Gripping a site made largely of loops and stretches of helix poses a double chemical problem: a binder has to cover exposed nonpolar side chains while finding partners for the backbone groups it takes out of water. The site here belonged to a transcriptional regulator AbiEi antitoxin N-terminal domain-containing protein from Marinomonas, and the binder was a 124-residue nanobody.

The target sequence, possibly a single domain of that protein: MSEDLLKTFGCVPIQHSSLLAVLHDYKTPNDKIHRWLQQGCLLQVKRGLYVVSPQMSGELWSLPLVANVLYGPSYVSLDYALFYHGLIPEGVVEISSVTTRRSKFYKSDVGRFSYTHLPLPYYSLGIIQVKPAENVSYLMASREKALCDSLLLARNLRVYSVKGLESYLQQDLRLDFYELAQFDIALVKKLAESGTKAALLGLLVTLLESLSC

The starting nanobody: QVQLQESGGGLVQAGESLRLSCAASGGTVSSGTMGWFRQAPGKEREFVASISAGGNTRYAMDFVKGRFTISRDNSKNTLYLQMNSLKPEDTAVYYCAATSDPYGLESPSNYWYWGQGTQVTVSS

Computed backbone of the complex, before any changes:
Amino acid sequence: MSEDLLKTFGCVPIQHSSLLAVLHDYKTPNDKIHRWLQQGCLLQVKRGLYVVSPQMSGELWSLPLVANVLYGPSYVSLDYALFYHGLIPEGVVEISSVTTRRSKFYKSDVGRFSYTHLPLPYYSLGIIQVKPAENVSYLMASREKALCDSLLLARNLRVYSVKGLESYLQQDLRLDFYELAQFDIALVKKLAESGTKAALLGLLVTLLESLSC
Amino acid sequence: QVQLQESGGGLVQAGESLRLSCAASGGTVSSGTMGWFRQAPGKEREFVASISAGGNTRYAMDFVKGRFTISRDNSKNTLYLQMNSLKPEDTAVYYCAATSDPYGLESPSNYWYWGQGTQVTVSS
Repeated sequence: MSEDLLKTFGCVPIQHSSLLAVLHDYKTPNDKIHRWLQQGCLLQVKRGLYVVSPQMSGELWSLPLVANVLYGPSYVSLDYALFYHGLIPEGVVEISSVTTRRSKFYKSDVGRFSYTHLPLPYYSLGIIQVKPAENVSYLMASREKALCDSLLLARNLRVYSVKGLESYLQQDLRLDFYELAQFDIALVKKLAESGTKAALLGLLVTLLESLSC
Repeated sequence: QVQLQESGGGLVQAGESLRLSCAASGGTVSSGTMGWFRQAPGKEREFVASISAGGNTRYAMDFVKGRFTISRDNSKNTLYLQMNSLKPEDTAVYYCAATSDPYGLESPSNYWYWGQGTQVTVSS
């Protein structure tokens, strides 16, 4: 019976208030939640936010959806989004996001989540909605935005030429250059105009124009 | 509980093609990465291909990519492996797998759900 209640949440993150609503008939609902946590049926992402374990739900989590709910406003970007879009060969353990708020990091049993600040108006451009299932929808950087975010946030990047940028993308990021030919160059131009590293993103525009010929 | 079931294996002659399918039931896998692995007798399970939730593909080696194509149909909750120009060396049990992990996708240990496998035998 109580296990059936947890299964109804499936693979989506659960606010504490939602658990309390489902447990409205229990005299001590927080004790029930504690027992679920102790039994491993429920996993805590942060105080007040949970997911049902895969063993209980029989479904895969959506880590990007967890990231969106954990700390917002935010969108998944950087290495995670580059991997998701197939631009780099291997993902990392950390689910990386960009936010307009203060940068932050969460370590939990579900995963490691990072949030790095980027300002408006640059922030709002190039965000897409991804809907891989009926009940799963989240915000992620487009492939163009994920690369631009990564370039803006790269520490001590010293690139002054298209050739230098090409070398960085190939050697340091190990980017799949065949995917770059499909980039929306107009979007990258808008991003370059709204960011602080306009010269660097301008080099990216030039590189992309040479690939799309 | 997510359950994966492969089909489409069998006996074929070298140079022929097969299409493997993997149907998912008892849960949704569309949010995760799916992959194909294979295991020849007396050998360890080895990576063949993966496809992310976003549709991006990865192959074990360039010559496998040139002969094998992974795809998925989320409306049918099904994963496919098109295998062309088959060689006797491709003889193995082929396994379907699924995970939410974003890394280590060539390692069997990072996959959470597995099918039972389907035998592919390529005769010379």

Every structure and binding effect I describe was predicted by computer, not measured. Numbering is sequential along each chain, with no antibody scheme applied. A script made each candidate from the best design so far, which I call the parent sequence.

For the S30I plus Y103A candidate, the predicted strength of binding shrank. In the parent sequence, S30 in CDR1 hydrogen-bonded to the backbone of target P132, while Y103 in CDR3 lay against target V92 and V93. Isoleucine has no hydroxyl and alanine cannot cover what a ring covers, so either substitution could have been responsible. The candidate could not be placed reliably on the target.

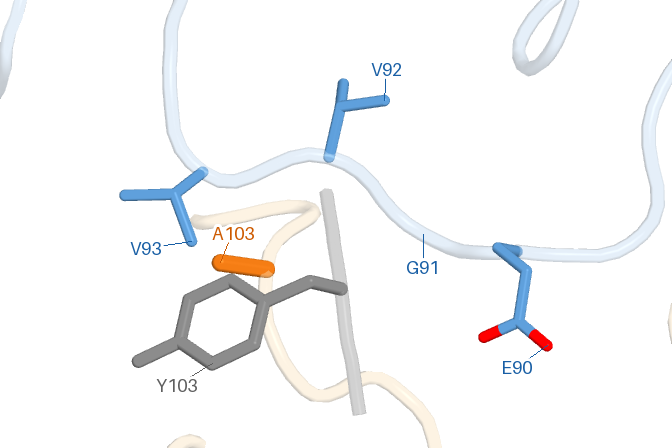
Y103A beside target V92 and V93, with the old side chain in gray, the new one in orange and target residues in blue. Dashes in these pictures mark polar contacts in a single prediction; the text follows the consensus of the predictions, so the two can differ.

Predicted binding with S31K worsened sharply. The small CDR1 serine had rested against target S62, and no trustworthy complex emerged with lysine. My inference is that a long, charged side chain was hard to accommodate there.

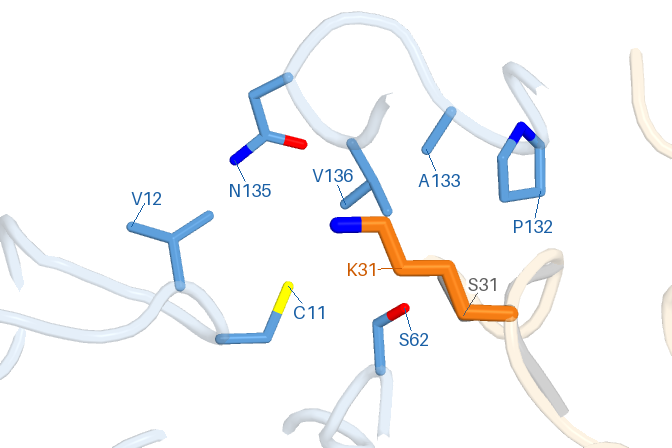
S31K superimposed on the parent's pose, near target S62, P132 and A133.

The R58A candidate was expected to bind far less avidly than the parent sequence. R58 in CDR2 had formed a salt bridge with target E90 and a hydrogen bond to the backbone of target P89. Alanine has neither the reach nor the polar groups for this, which probably explains the drop, although its own placement was uncertain.

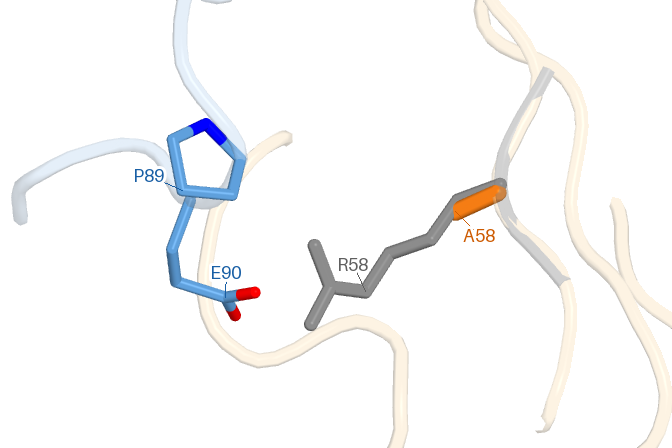
R58A overlaid on the parent's pose, with target P89 and E90.

With G32S and G104P together, modelled binding weakened greatly. G32 in CDR1 had only grazed target L60, and G104 in CDR3 had no consistent partner. The candidate gave no dependable pose. Glycine permits close approaches and unusual backbone angles, so crowding or a distorted loop was plausible, but I could not separate the substitutions.

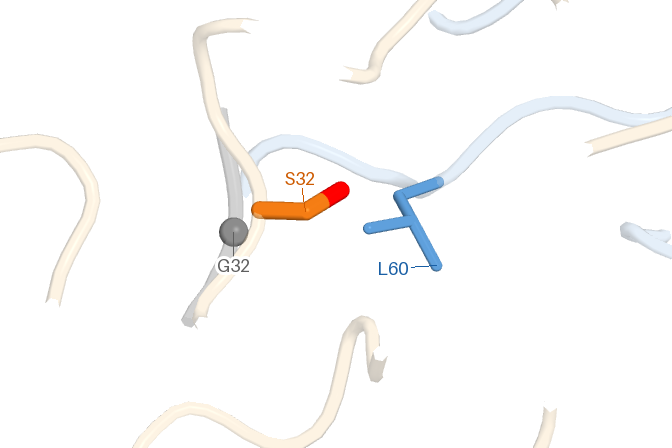
G32S placed on the parent's pose, next to target L60.

S31N came out stronger than the parent sequence in predicted binding. Where serine had simply leaned on target S62, asparagine kept that contact, reached target W61 and hydrogen-bonded to the backbone of target L60. A compact amide apparently suited a spot where lysine had not, and S31N was carried forward.

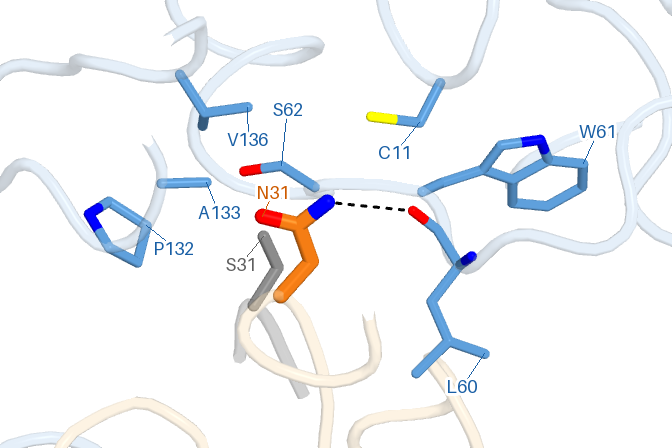
S31N among target L60, W61 and S62.

For Y113K, computed binding to the target was lower. In the updated parent sequence, this CDR3 tyrosine hydrogen-bonded to the backbone of target P54 and sat against target G58 and L60. The lysine candidate had no well-defined pose, but a flexible, charged chain seemed a poor replacement for a flat ring beside a leucine.

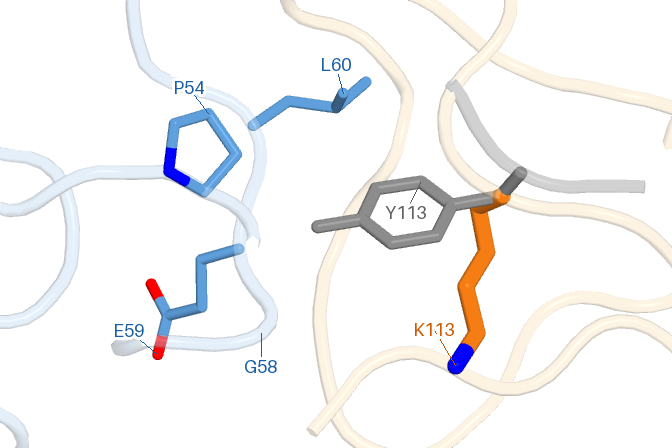
Y113K with target P54, G58 and L60.

For the N31G candidate, predicted binding strength fell steeply, and the complex could not be modelled with confidence. Glycine removed the CDR1 side chain from a position that had engaged the target's L60 backbone, W61 and S62. Taken with lysine and serine, this suggested a preference for a modestly sized polar residue.

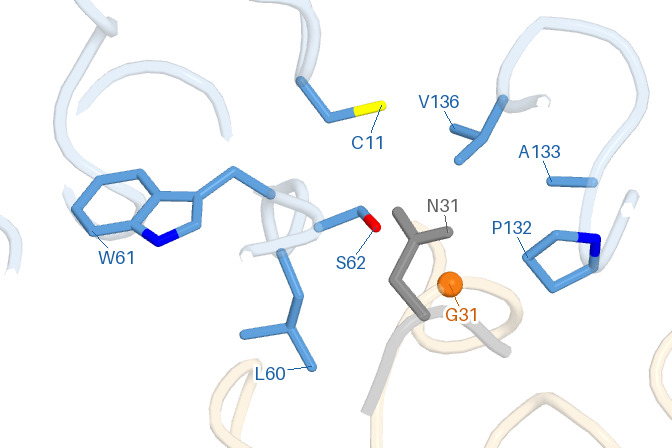
N31G near target L60, W61 and S62.

Modelled binding with Y113H worsened. Histidine only brushed target G58 and L60, and the hydrogen bond to the target's P54 backbone was gone. Aromatic character alone was apparently insufficient, perhaps because the smaller ring lacked the reach of tyrosine and its hydroxyl.

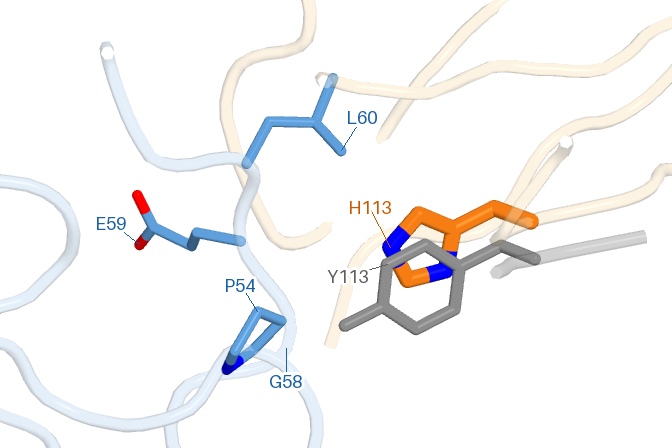
Y113H alongside target P54, G58 and L60.

The G54V candidate was predicted to hold the target much less tightly than the parent sequence. G54 in CDR2 had made only glancing contact with target Y84, and valine left the binding pose unresolved. A branched side chain may have crowded that tyrosine or strained the CDR2 turn.

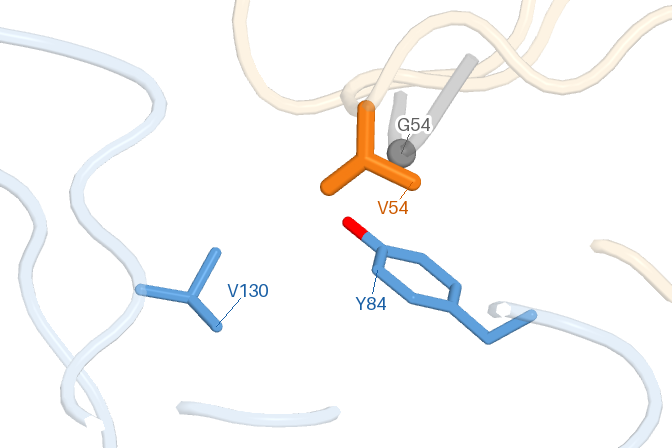
G54V with target Y84 and V130.

With S100P, computed binding weakened severely. S100 in CDR3 had nestled against target L60 and hydrogen-bonded to the backbone of target W61. Proline offers neither a hydroxyl nor a backbone NH, and it also constrains the loop. Any of these could have mattered, and there was no reliable structure to decide among them.

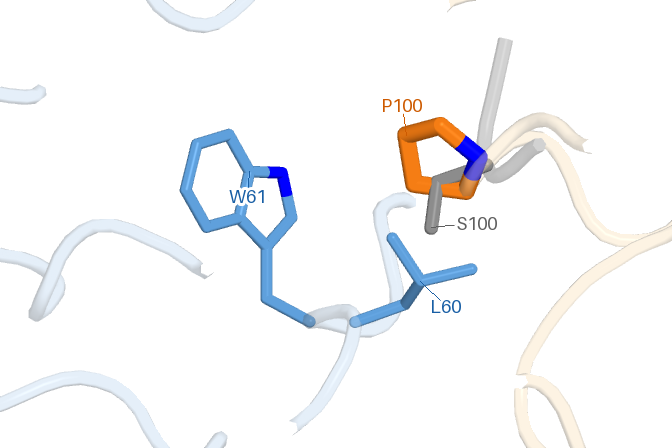
S100P beside target L60 and W61.

T28I plus G32K was far weaker than the parent sequence in predicted binding. Both CDR1 positions had just skimmed target L60, and the candidate found no convincing placement. This again cast suspicion on enlarging G32, though the isoleucine could also have contributed.

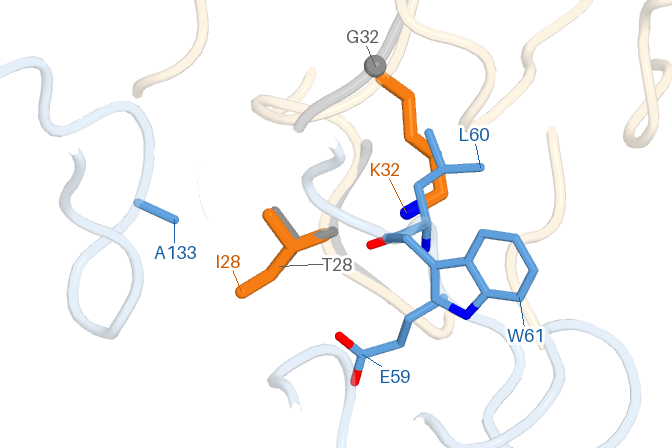
T28I and G32K superimposed on the parent's pose, near target E59, L60 and W61.

For Y113D, expected binding was much lower, with no credible pose. Aspartate is too short to reproduce tyrosine's coverage of target G58 and L60, and its carboxylate cannot donate a hydrogen bond to the target's P54 backbone. It fared worse than lysine or histidine, possibly because negative charge sits badly among backbone carbonyls and nonpolar groups.

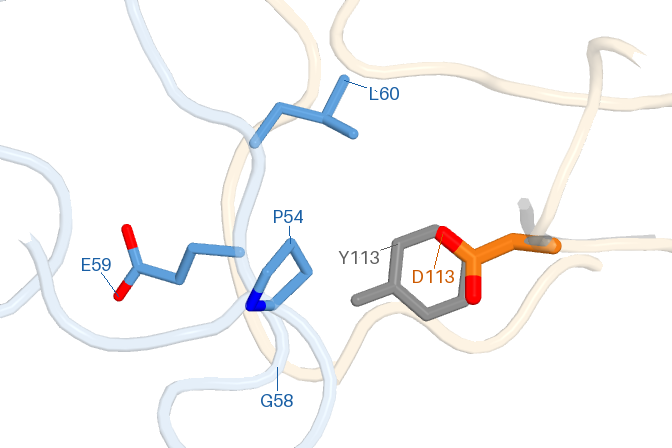
Y113D overlaid on the parent's pose, with target P54, G58, E59 and L60.

For the G55N candidate, the predicted strength of binding grew. Neither glycine nor asparagine at this CDR2 position touched the target consistently, and the binder's N31 lost its packing against target W61. The contacts therefore did not explain the gain. G55N joined the parent sequence.

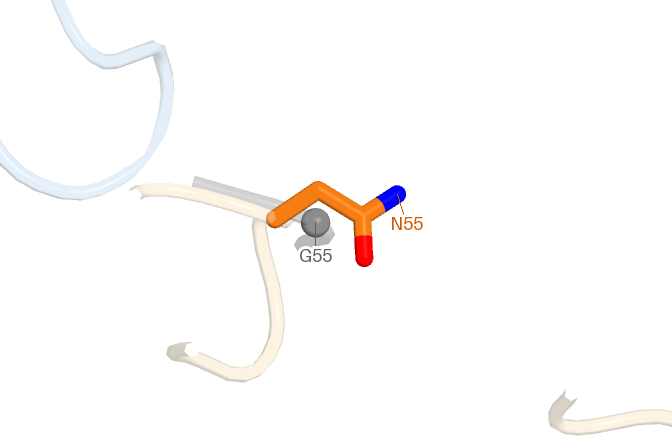
G55N, with no target residue near enough to be drawn.

Computed binding with D101Y and P102A improved. CDR3 position 101 had no stable target contact before or after. At 102, alanine retained proline's contact with target Y80 and its main-chain hydrogen bond with target V92, while exchanging target L63 for F83. The binder's N56 also came to rest on target F83. The loop may have settled differently around that ring, but neither substitution was tested alone. Both were kept.

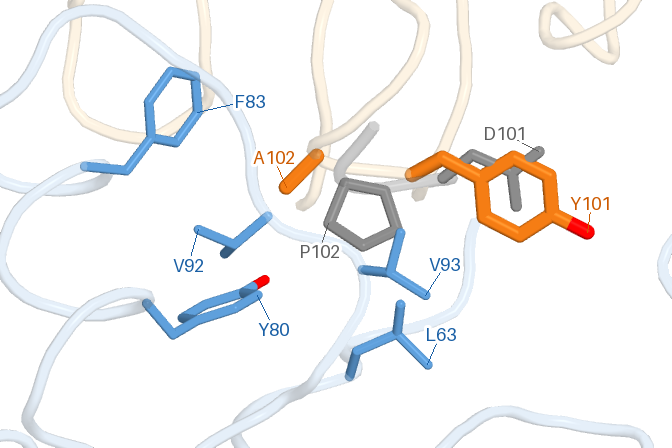
D101Y and P102A near target L63, Y80, F83 and V92.

The S52G candidate was expected to bind more avidly than the parent sequence. Serine had lain against target F83, and glycine gave up that contact, but its CDR2 neighbours gained. N55 formed a main-chain hydrogen bond with target Y84, N56 traded packing against target G86 for Y84, and R58 met target F83. Removing the side chain seemingly let the loop fit the target's helix more closely. S52G was carried forward.

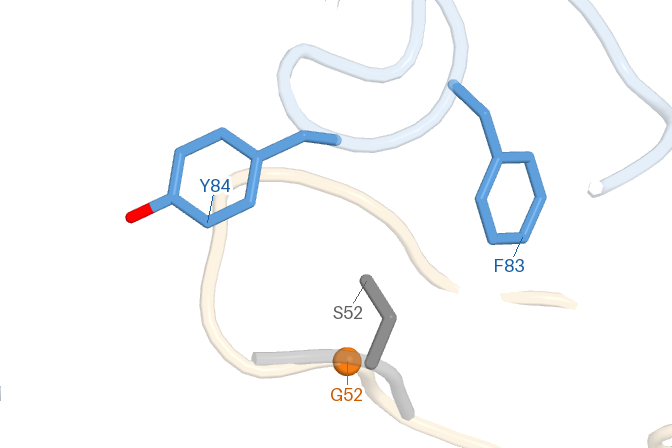
S52G beside target F83 and Y84.

With N55M and W112Q, predicted binding held roughly steady, so the parent sequence stayed. Methionine lost the CDR2 asparagine's contacts with target Y84, H85 and E179. In CDR3, tryptophan had covered target P54, L60 and W61, whereas glutamine merely skirted P54 and L60. The binder's N56 also stopped packing against target F83. Gains elsewhere may have compensated: N31 met target P132, Y101 met target L63, and R58 recovered a salt bridge with target E90 that had lapsed along the way.

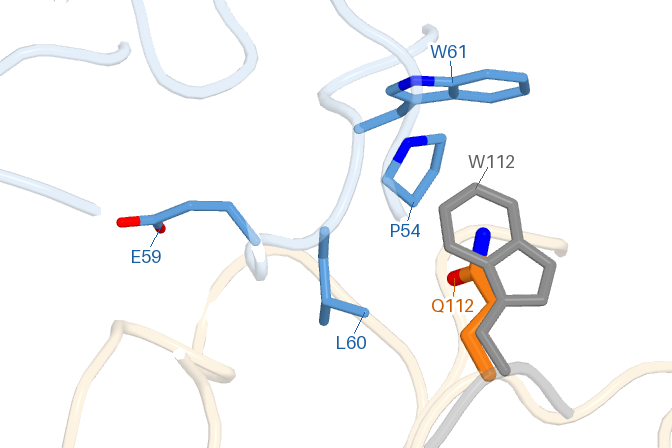
W112Q with target P54, L60 and W61.

G32D proved far weaker than the parent sequence in modelled binding. Aspartate pressed against target L60, which glycine had hardly touched, but the binder's V29 lost its packing on that leucine and N31 lost its hydrogen bond to it. The main-chain bond between N55 and target Y84 also disappeared. I read this as a charged group intruding beside a nonpolar side chain and displacing better interactions.

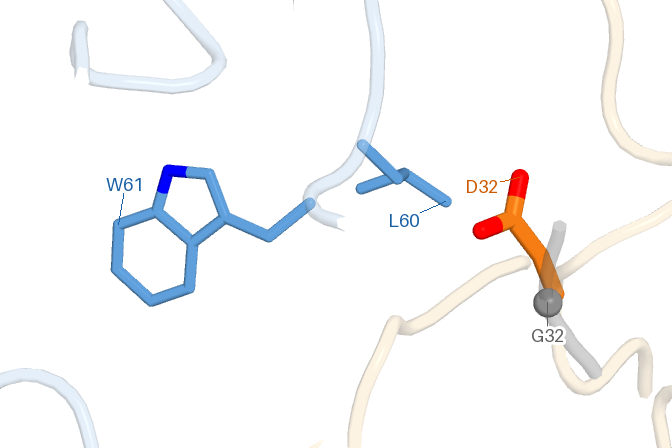
G32D next to target L60 and W61.

The best design overall carried S31N, S52G, G55N, D101Y and P102A, and was predicted to bind far better than the start.

Its sequence: QVQLQESGGGLVQAGESLRLSCAASGGTVSNGTMGWFRQAPGKEREFVASIGAGNNTRYAMDFVKGRFTISRDNSKNTLYLQMNSLKPEDTAVYYCAATSYAYGLESPSNYWYWGQGTQVTVSS

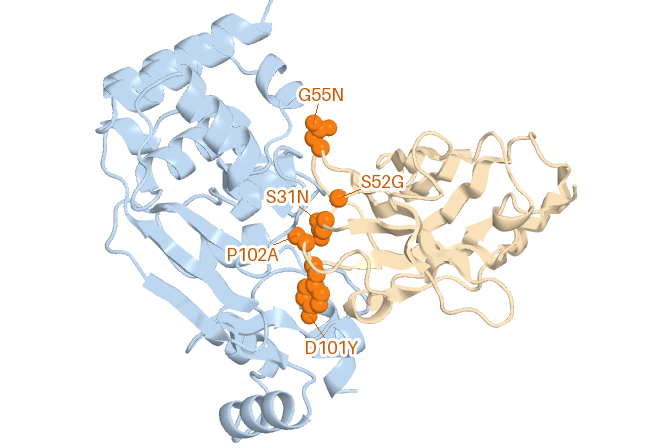
The final complex, with the target in pale blue, the binder in pale orange and side chains that differ from the start as orange spheres.

The predictions favored a binder that surrounded target L60 with nonpolar surface while hydrogen-bonding to the nearby backbone. The binder's V29, W112 and Y113 supplied the cover, and its V2, N31, S100 and Y113 supplied the bonds. A compact amide did best at 31, tyrosine beat every replacement tried at 113, and serine was preferred to proline at 100. W112 looked more negotiable, at least when changed together with N55.

Around target F83 and Y84, they favored glycines at binder positions 52 and 54, asparagine over glycine at 55, and the long arginine at 58, which reached the target's P89 backbone even without its salt bridge. The binder's N56, A102 and L105 helped enclose target F83, and the ring of Y103 covered target V92 and V93, though none of these was tested alone. The predictions argued against lysine or glycine at 31, charge at 113, shortening R58 to alanine, and filling the space at G32 or G54, where even a faint contact did not mean there was room to build.